# Fitting a nanobody to ClpS

The nanobody covered a patch of strands, loops and helix on ClpS, the ATP-dependent Clp protease adapter protein from Agrococcus. This surface mixed aromatic and aliphatic side chains with charged groups and accessible backbone.

Target sequence: MTADTAEVPELTATSLGGDWATILWDDPVTLRPYVVRVLMRRFGYTASRADELTAQAEREGRAAVAHGSREEQEMHVAALHADGLVATLEKVPA

Starting nanobody: QVQLVESGGGLVQAGGTLKLSCAASGSTSSIYLMAWYRQAPGKQRELVASITRYGRTHYADSVKGRFTISKDNAENTLYLRMNSLKPEDTAVYYCKALVRRGSPISEYWGQGTQVTVSS

Predicted complex (target, then binder):
Amino acid sequence: MTADTAEVPELTATSLGGDWATILWDDPVTLRPYVVRVLMRRFGYTASRADELTAQAEREGRAAVAHGSREEQEMHVAALHADGLVATLEKVPA
Amino acid sequence: QVQLVESGGGLVQAGGTLKLSCAASGSTSSIYLMAWYRQAPGKQRELVASITRYGRTHYADSVKGRFTISKDNAENTLYLRMNSLKPEDTAVYYCKALVRRGSPISEYWGQGTQVTVSS
């Protein structure tokens, strides 16, 4: 079931569907083009949006790449880990 | 492969201070990120603070300005200094490590240490 795959979540925004976020962490070991392709494949972002999120992670150390239910974000974190990307699960602030 | 042992929990009055420790052992050279999580009764486990091997930190909004995460790389020990404790900080606190030795990234968790803040 895929919904809202073109949307880029903001950590400060209250979202429909859940209070949790998938956080991607900057990791110098991973190549930027690879990270961009993973974000496009896993979350359905355009190349431009995936590049913006990757750049944000590089610039700020981390970026929120999805939000929704805890169960969905746990699955996203596990998938990113399987792809060799460092990710964590976080509750979105109220 | 990686073992995490938390300590330093206990009973403290509101406004008080505690310092939690998490000793990491085993294959610690590949730890990328360490974090403190907590779980209050009846609630889901939530992030408190995290620190990367490069020193970047992040804090949950509920603890910013009161809690400080740090790591002693020589001793492979993660710390959480908790000031101005409130009853809502009462929880079991868990240490987590993310280990990068290729793909996949592995998670390791400690057993937890109880923090109880009385009013």

All structures, and all verdicts on whether a mutation helped binding, came from computation rather than measurement. Residues are numbered sequentially along each chain, not by an antibody scheme. Mutations were always in the binder, and each candidate was built from and compared with the running best.

## CDR3 and target His81

The first candidate combined Lys96→Thr and Ile105→Gln. Lys96 had grazed target Thr88, while Ile105 had packed against target His81 and Gly84 and formed a backbone hydrogen bond with His81. The variant's engagement with the target likely faded. No reliable pose emerged, perhaps because polar glutamine replaced a hydrophobic contact.

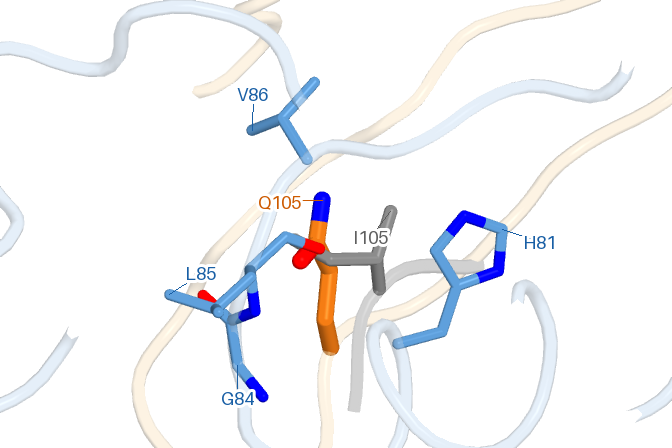
Ile105→Gln near target His81 and Gly84, with the old side chain gray, the new one orange and target residues blue. Here and below, any dashes link polar atoms that lie close in one sampled model; the text follows the consensus of the predictions, so the two can differ.

Leu98→Phe and Ile105→Pro altered two residues resting on target His81. They yielded a binder predicted to grip less firmly than the running best, with no dependable placement. Proline lacks a backbone NH and phenylalanine needs more room, so either might have interfered.

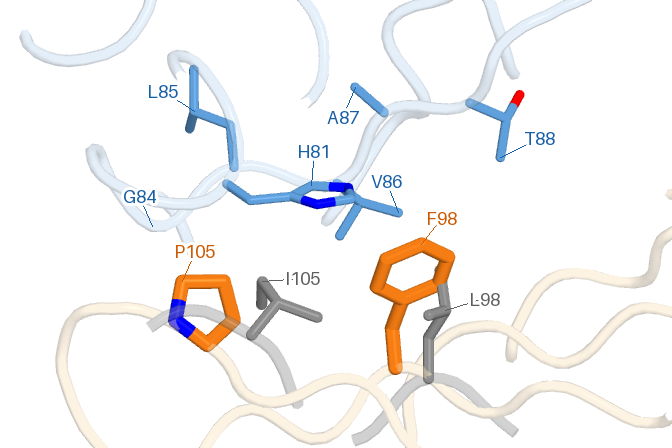
Ile105→Pro and Leu98→Phe beside target His81, Val86 and Thr88.

Next, Thr52→Met changed a contact with target Trp25, and Leu98→Ala one with target His81. Predicted affinity turned out lower. The pose was uncertain, leaving methionine's added length and alanine's lost surface as possible causes.

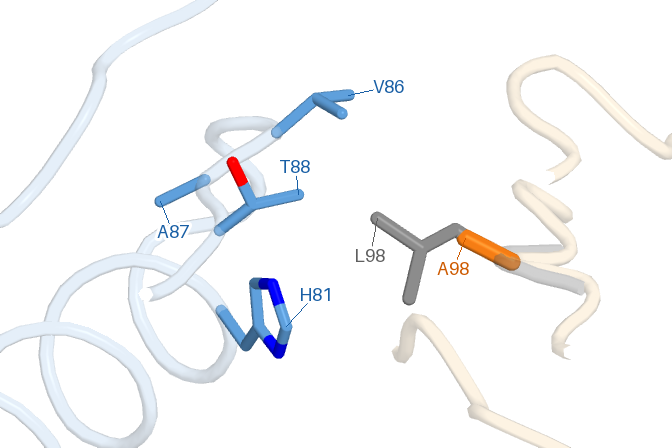
Leu98→Ala, overlaid on the earlier pose, near target His81 and Val86.

His58→Tyr was paired with Ile105→Leu. His58 had hydrogen-bonded to target Arg62 and Glu90, and Ile105 had lain against target His81. Engagement likely weakened, and the complex could not be modelled convincingly. Tyrosine may have misplaced the polar contacts, or leucine's different branching may have fitted poorly.

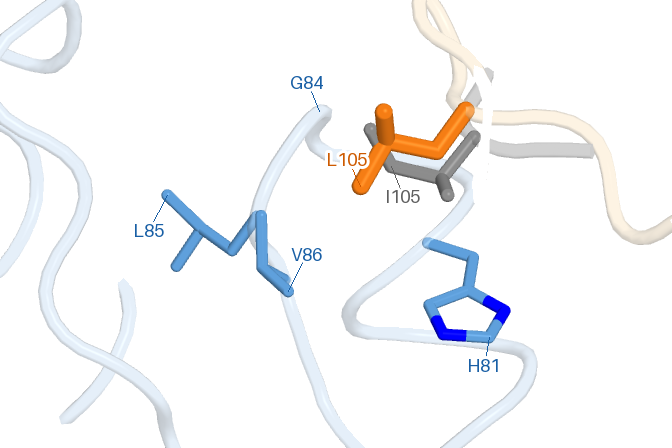
Ile105→Leu beside target His81, Gly84 and Leu85.

His58→Asp and Ile105→Tyr replaced the same contacts and gave a binder expected to hold less firmly. Again the placement was unreliable. Aspartate might have been repelled by target Glu90, or tyrosine crowded beside target His81.

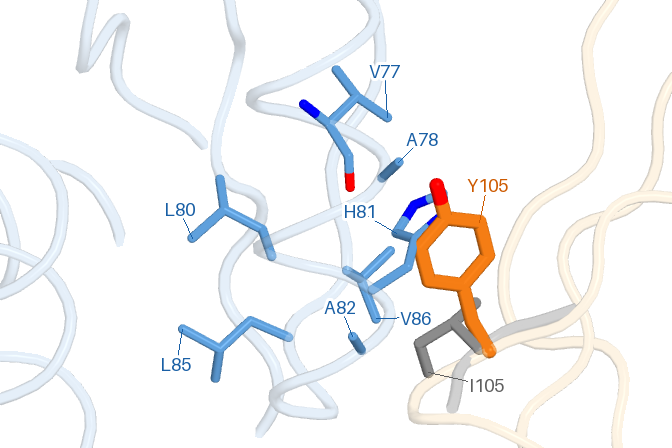
Ile105→Tyr, overlaid on the earlier pose, near target Leu80, His81 and Leu85.

## The CDR2 and CDR3 contacts

Arg56→Leu and Pro104→Arg changed residues touching target Gly61 and Ala82, respectively. Computed affinity came out higher, and this candidate became the running best. Leu56 kept Gly61 and added target Trp25, a plausible partner for a nonpolar side chain, while Arg104 still met Ala82. Binder Ser103 gained a backbone hydrogen bond to target Gly84, and binder Ile105 reached target Leu85. Binder Tyr32 lost its bond to target Asp26 and took over from binder Arg100 in packing against target Val29. Neither mutation could be credited alone.

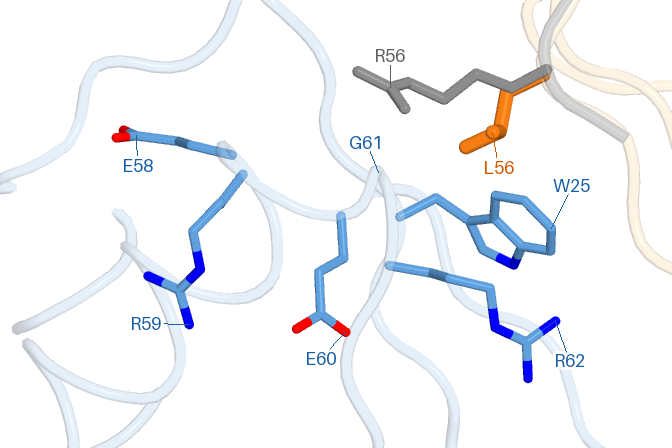
Arg56→Leu near target Trp25, Gly61 and Arg62.

Ile105→Leu then returned alongside Glu107→Ser. Ile105 now touched target His81, Gly84, Leu85 and Val86, whereas Glu107 only brushed His81. Engagement likely faded sharply, and no trustworthy pose remained. Leucine had now featured in both this loss and an earlier one, hinting that isoleucine's shape mattered.

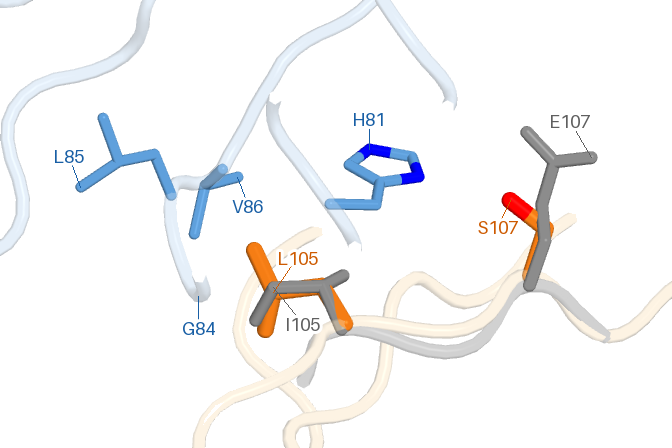
Ile105→Leu and Glu107→Ser, overlaid on the earlier pose, near target His81 and Val86.

Thr52→Gly, made alone, removed a side chain lying against target Trp25. The binder was predicted to grip far less firmly. Without a credible pose, the contacts offered no explanation.

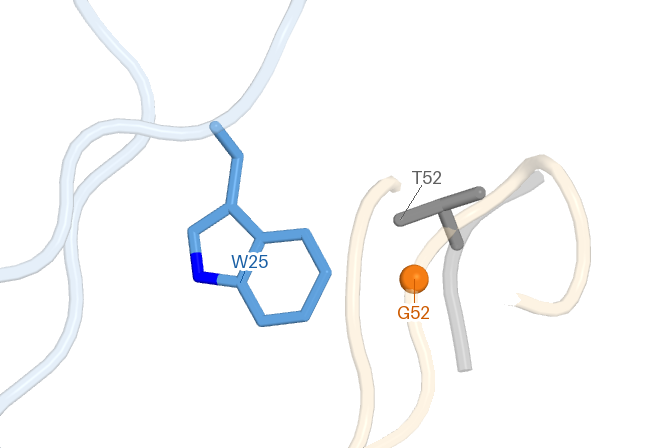
Thr52→Gly beside target Trp25.

Ser50→Gly and Leu98→Ile altered contacts with target Trp25 and His81, respectively. Modelled affinity was much lower, and the binder's position was unresolved. Losing serine's contact, or moving leucine's branch closer to the backbone, may have disturbed packing.

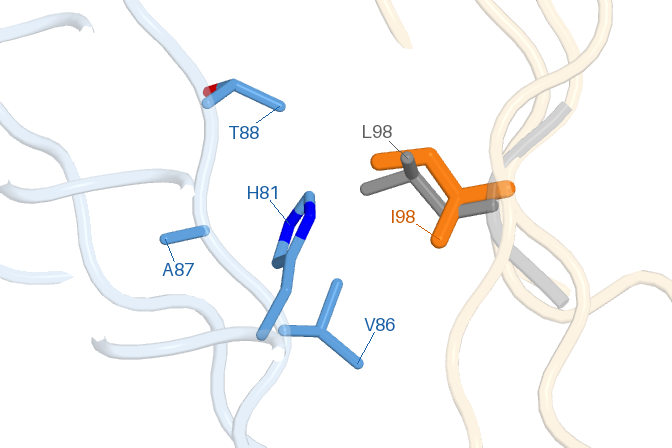
Leu98→Ile near target His81, Val86 and Thr88.

## Between target Asp27 and Val86

Tyr32→Lys came with Ser103→Gly. Tyr32 had packed against target Asp27, Val29 and Val86, and Ser103 had bonded through its backbone to target Gly84. Engagement likely intensified greatly, making this the running best. Lys32 gave up Val29 but kept the other contacts and formed a salt bridge with Asp27, while Gly103 preserved the backbone bond. Charge pairing was a plausible cause, although glycine may also have contributed.

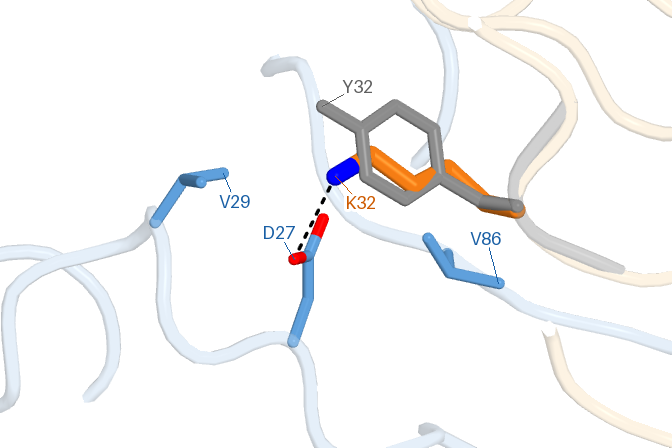
Tyr32→Lys beside target Asp27, Val29 and Val86.

Leu98→Thr, on its own, changed a residue packed against target His81. It yielded a binder expected to grip far less firmly. Thr98 merely skimmed target Val86, the pose shifted, and binder Leu33 lost target Val86 and Thr88. Together with the earlier replacements, this suggested that leucine's particular size and shape helped seat the binder.

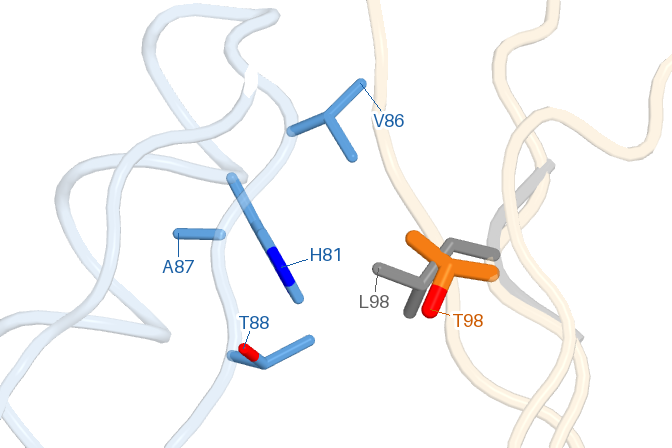
Leu98→Thr near target His81, Val86 and Thr88.

Leu56→Pro and Arg104→Pro replaced contacts with target Trp25 and Gly61 at the first position and target Ala82 at the second. Predicted affinity fell. Pro56 made no lasting contact, and Pro104 only grazed target His81, Ala82 and Gly84. Binder His58 reached Trp25, but binder Gly103 lost its backbone bond and binder Ile105 left target Leu85 and Val86. The prolines probably offered too little reach or constrained the loops.

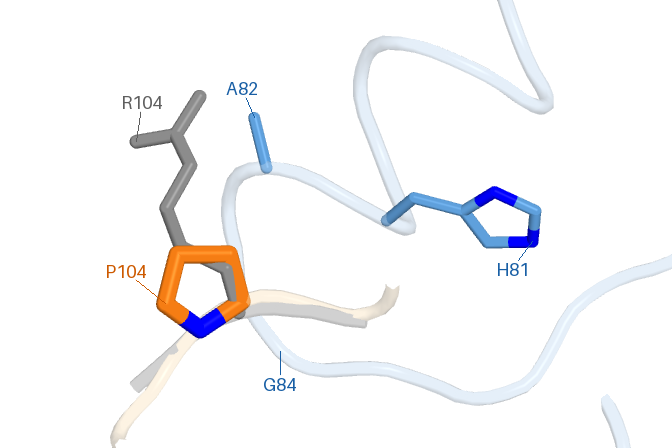
Arg104→Pro beside target His81, Ala82 and Gly84.

Arg53→Lys changed a residue with no persistent target contact, while Ile105→Trp changed one nestled between target His81 and Val86. Engagement likely dropped steeply, with no convincing pose. Tryptophan's bulk was the more obvious suspect, though it was not tested alone.

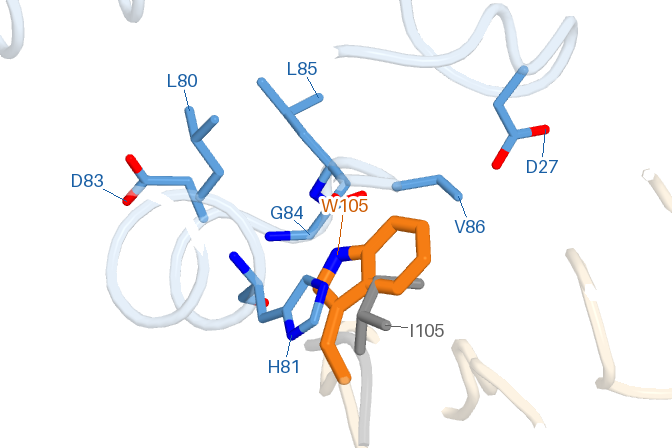
Ile105→Trp, overlaid on the earlier pose, near target His81, Leu85 and Val86.

## Target Trp25 and its neighbors

Ser50→Thr and Tyr54→Trp enlarged residues touching target Trp25 and Pro28, respectively. The resulting binder was predicted to grip about as firmly, and the running best was retained. Both contacts persisted and Trp54 added target Asp27, but binder Gly103 lost its bond to target Gly84. These positions apparently tolerated modest enlargement without net benefit.

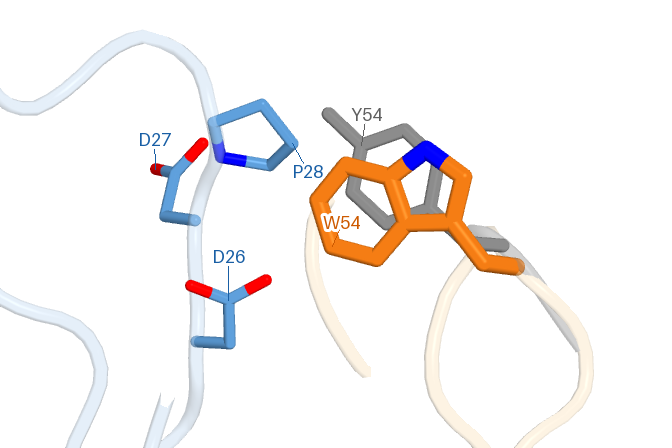
Tyr54→Trp beside target Asp26, Asp27 and Pro28.

Thr52→Gly again removed the threonine against target Trp25, now in a binder carrying Lys32 and Gly103. Computed affinity turned out higher, giving a new running best. Gly52 scarcely met Trp25, but binder Leu56 reached target Arg62, and binder Gln44 and His58 gained hydrogen bonds to target Arg70 and Glu90, respectively. Binder Gly103 lost its bond to target Gly84. Since the same mutation had earlier fared badly, the extra room perhaps helped only when the binder was better anchored elsewhere.

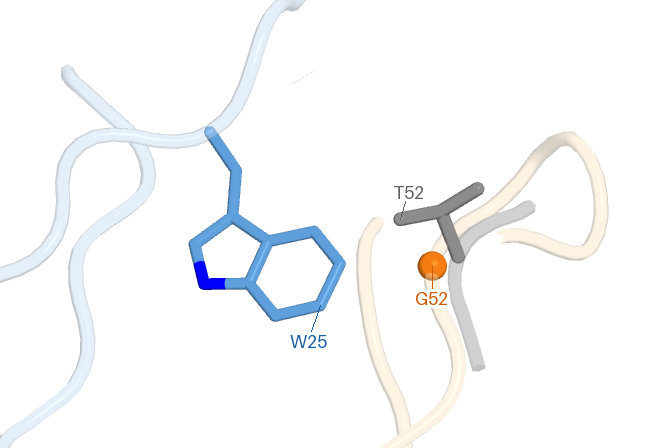
Thr52→Gly next to target Trp25.

Leu33→Ile reshaped a residue spanning target Trp25, Val86 and Thr88. Engagement likely diminished greatly. The binder adopted a different pose, in which Ile33 kept only Trp25. Branching nearer the backbone probably prevented this equally hydrophobic residue from bridging the patch.

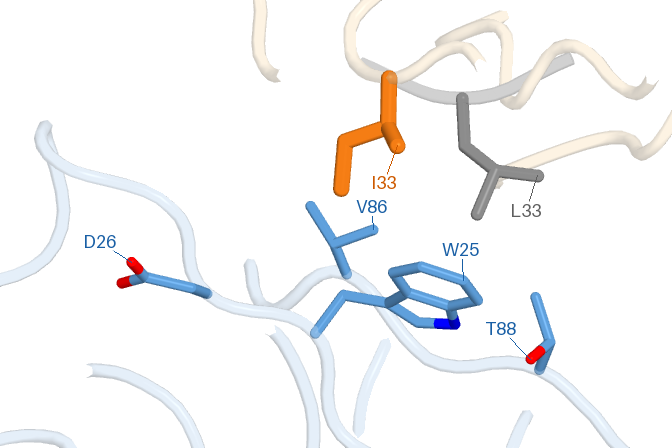
Leu33→Ile near target Trp25, Val86 and Thr88.

Gly52→Asp and Glu107→His changed residues that brushed target Trp25 and packed against target His81, respectively. They produced a binder predicted to hold far less firmly, with no reliable pose. A charge beside the tryptophan, or the loss of glutamate beside the histidine, might have been responsible.

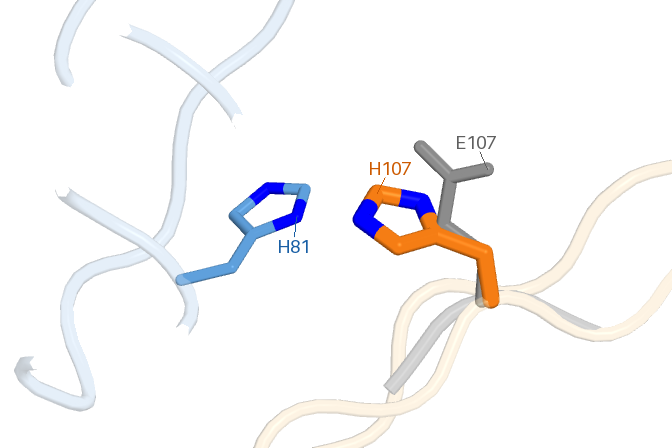
Glu107→His, overlaid on the earlier pose, beside target His81.

## The interface as a whole

The overall best carried Tyr32→Lys, Thr52→Gly, Arg56→Leu, Ser103→Gly and Pro104→Arg. Its interface was modelled with confidence, and its predicted binding far exceeded that of the starting nanobody.

Final sequence: QVQLVESGGGLVQAGGTLKLSCAASGSTSSIKLMAWYRQAPGKQRELVASIGRYGLTHYADSVKGRFTISKDNAENTLYLRMNSLKPEDTAVYYCKALVRRGGRISEYWGQGTQVTVSS

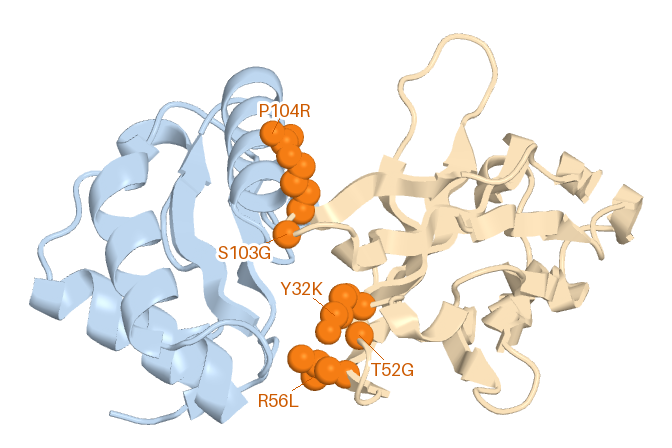
The whole final complex, with the target pale blue, the binder pale orange and side chains that differ from the start as orange spheres.

The predictions favored precisely shaped aliphatic residues at the center: binder Leu33 across target Trp25, Val86 and Thr88, and binder Leu98 and Ile105 against target His81. Even isomeric swaps fared poorly, although only positions 33 and 98 were ever changed alone among these.

Around that core, they favored positive charge from binder Lys32 and Arg100 at target Asp27, nonpolar binder Leu56 beside target Trp25, and binder His58 bonding to target Glu90. Binder Arg104 and Gly103 belonged to favorable pairs, so their own contributions remained uncertain. An aromatic binder residue at 54 suited target Pro28, while glycine at binder position 52 helped only with Lys32 and Gly103 present. The combinations to avoid, by these predictions, put bulky aromatics at binder positions 98 or 105, prolines at 56 or 105, or aspartate at 52 or 58.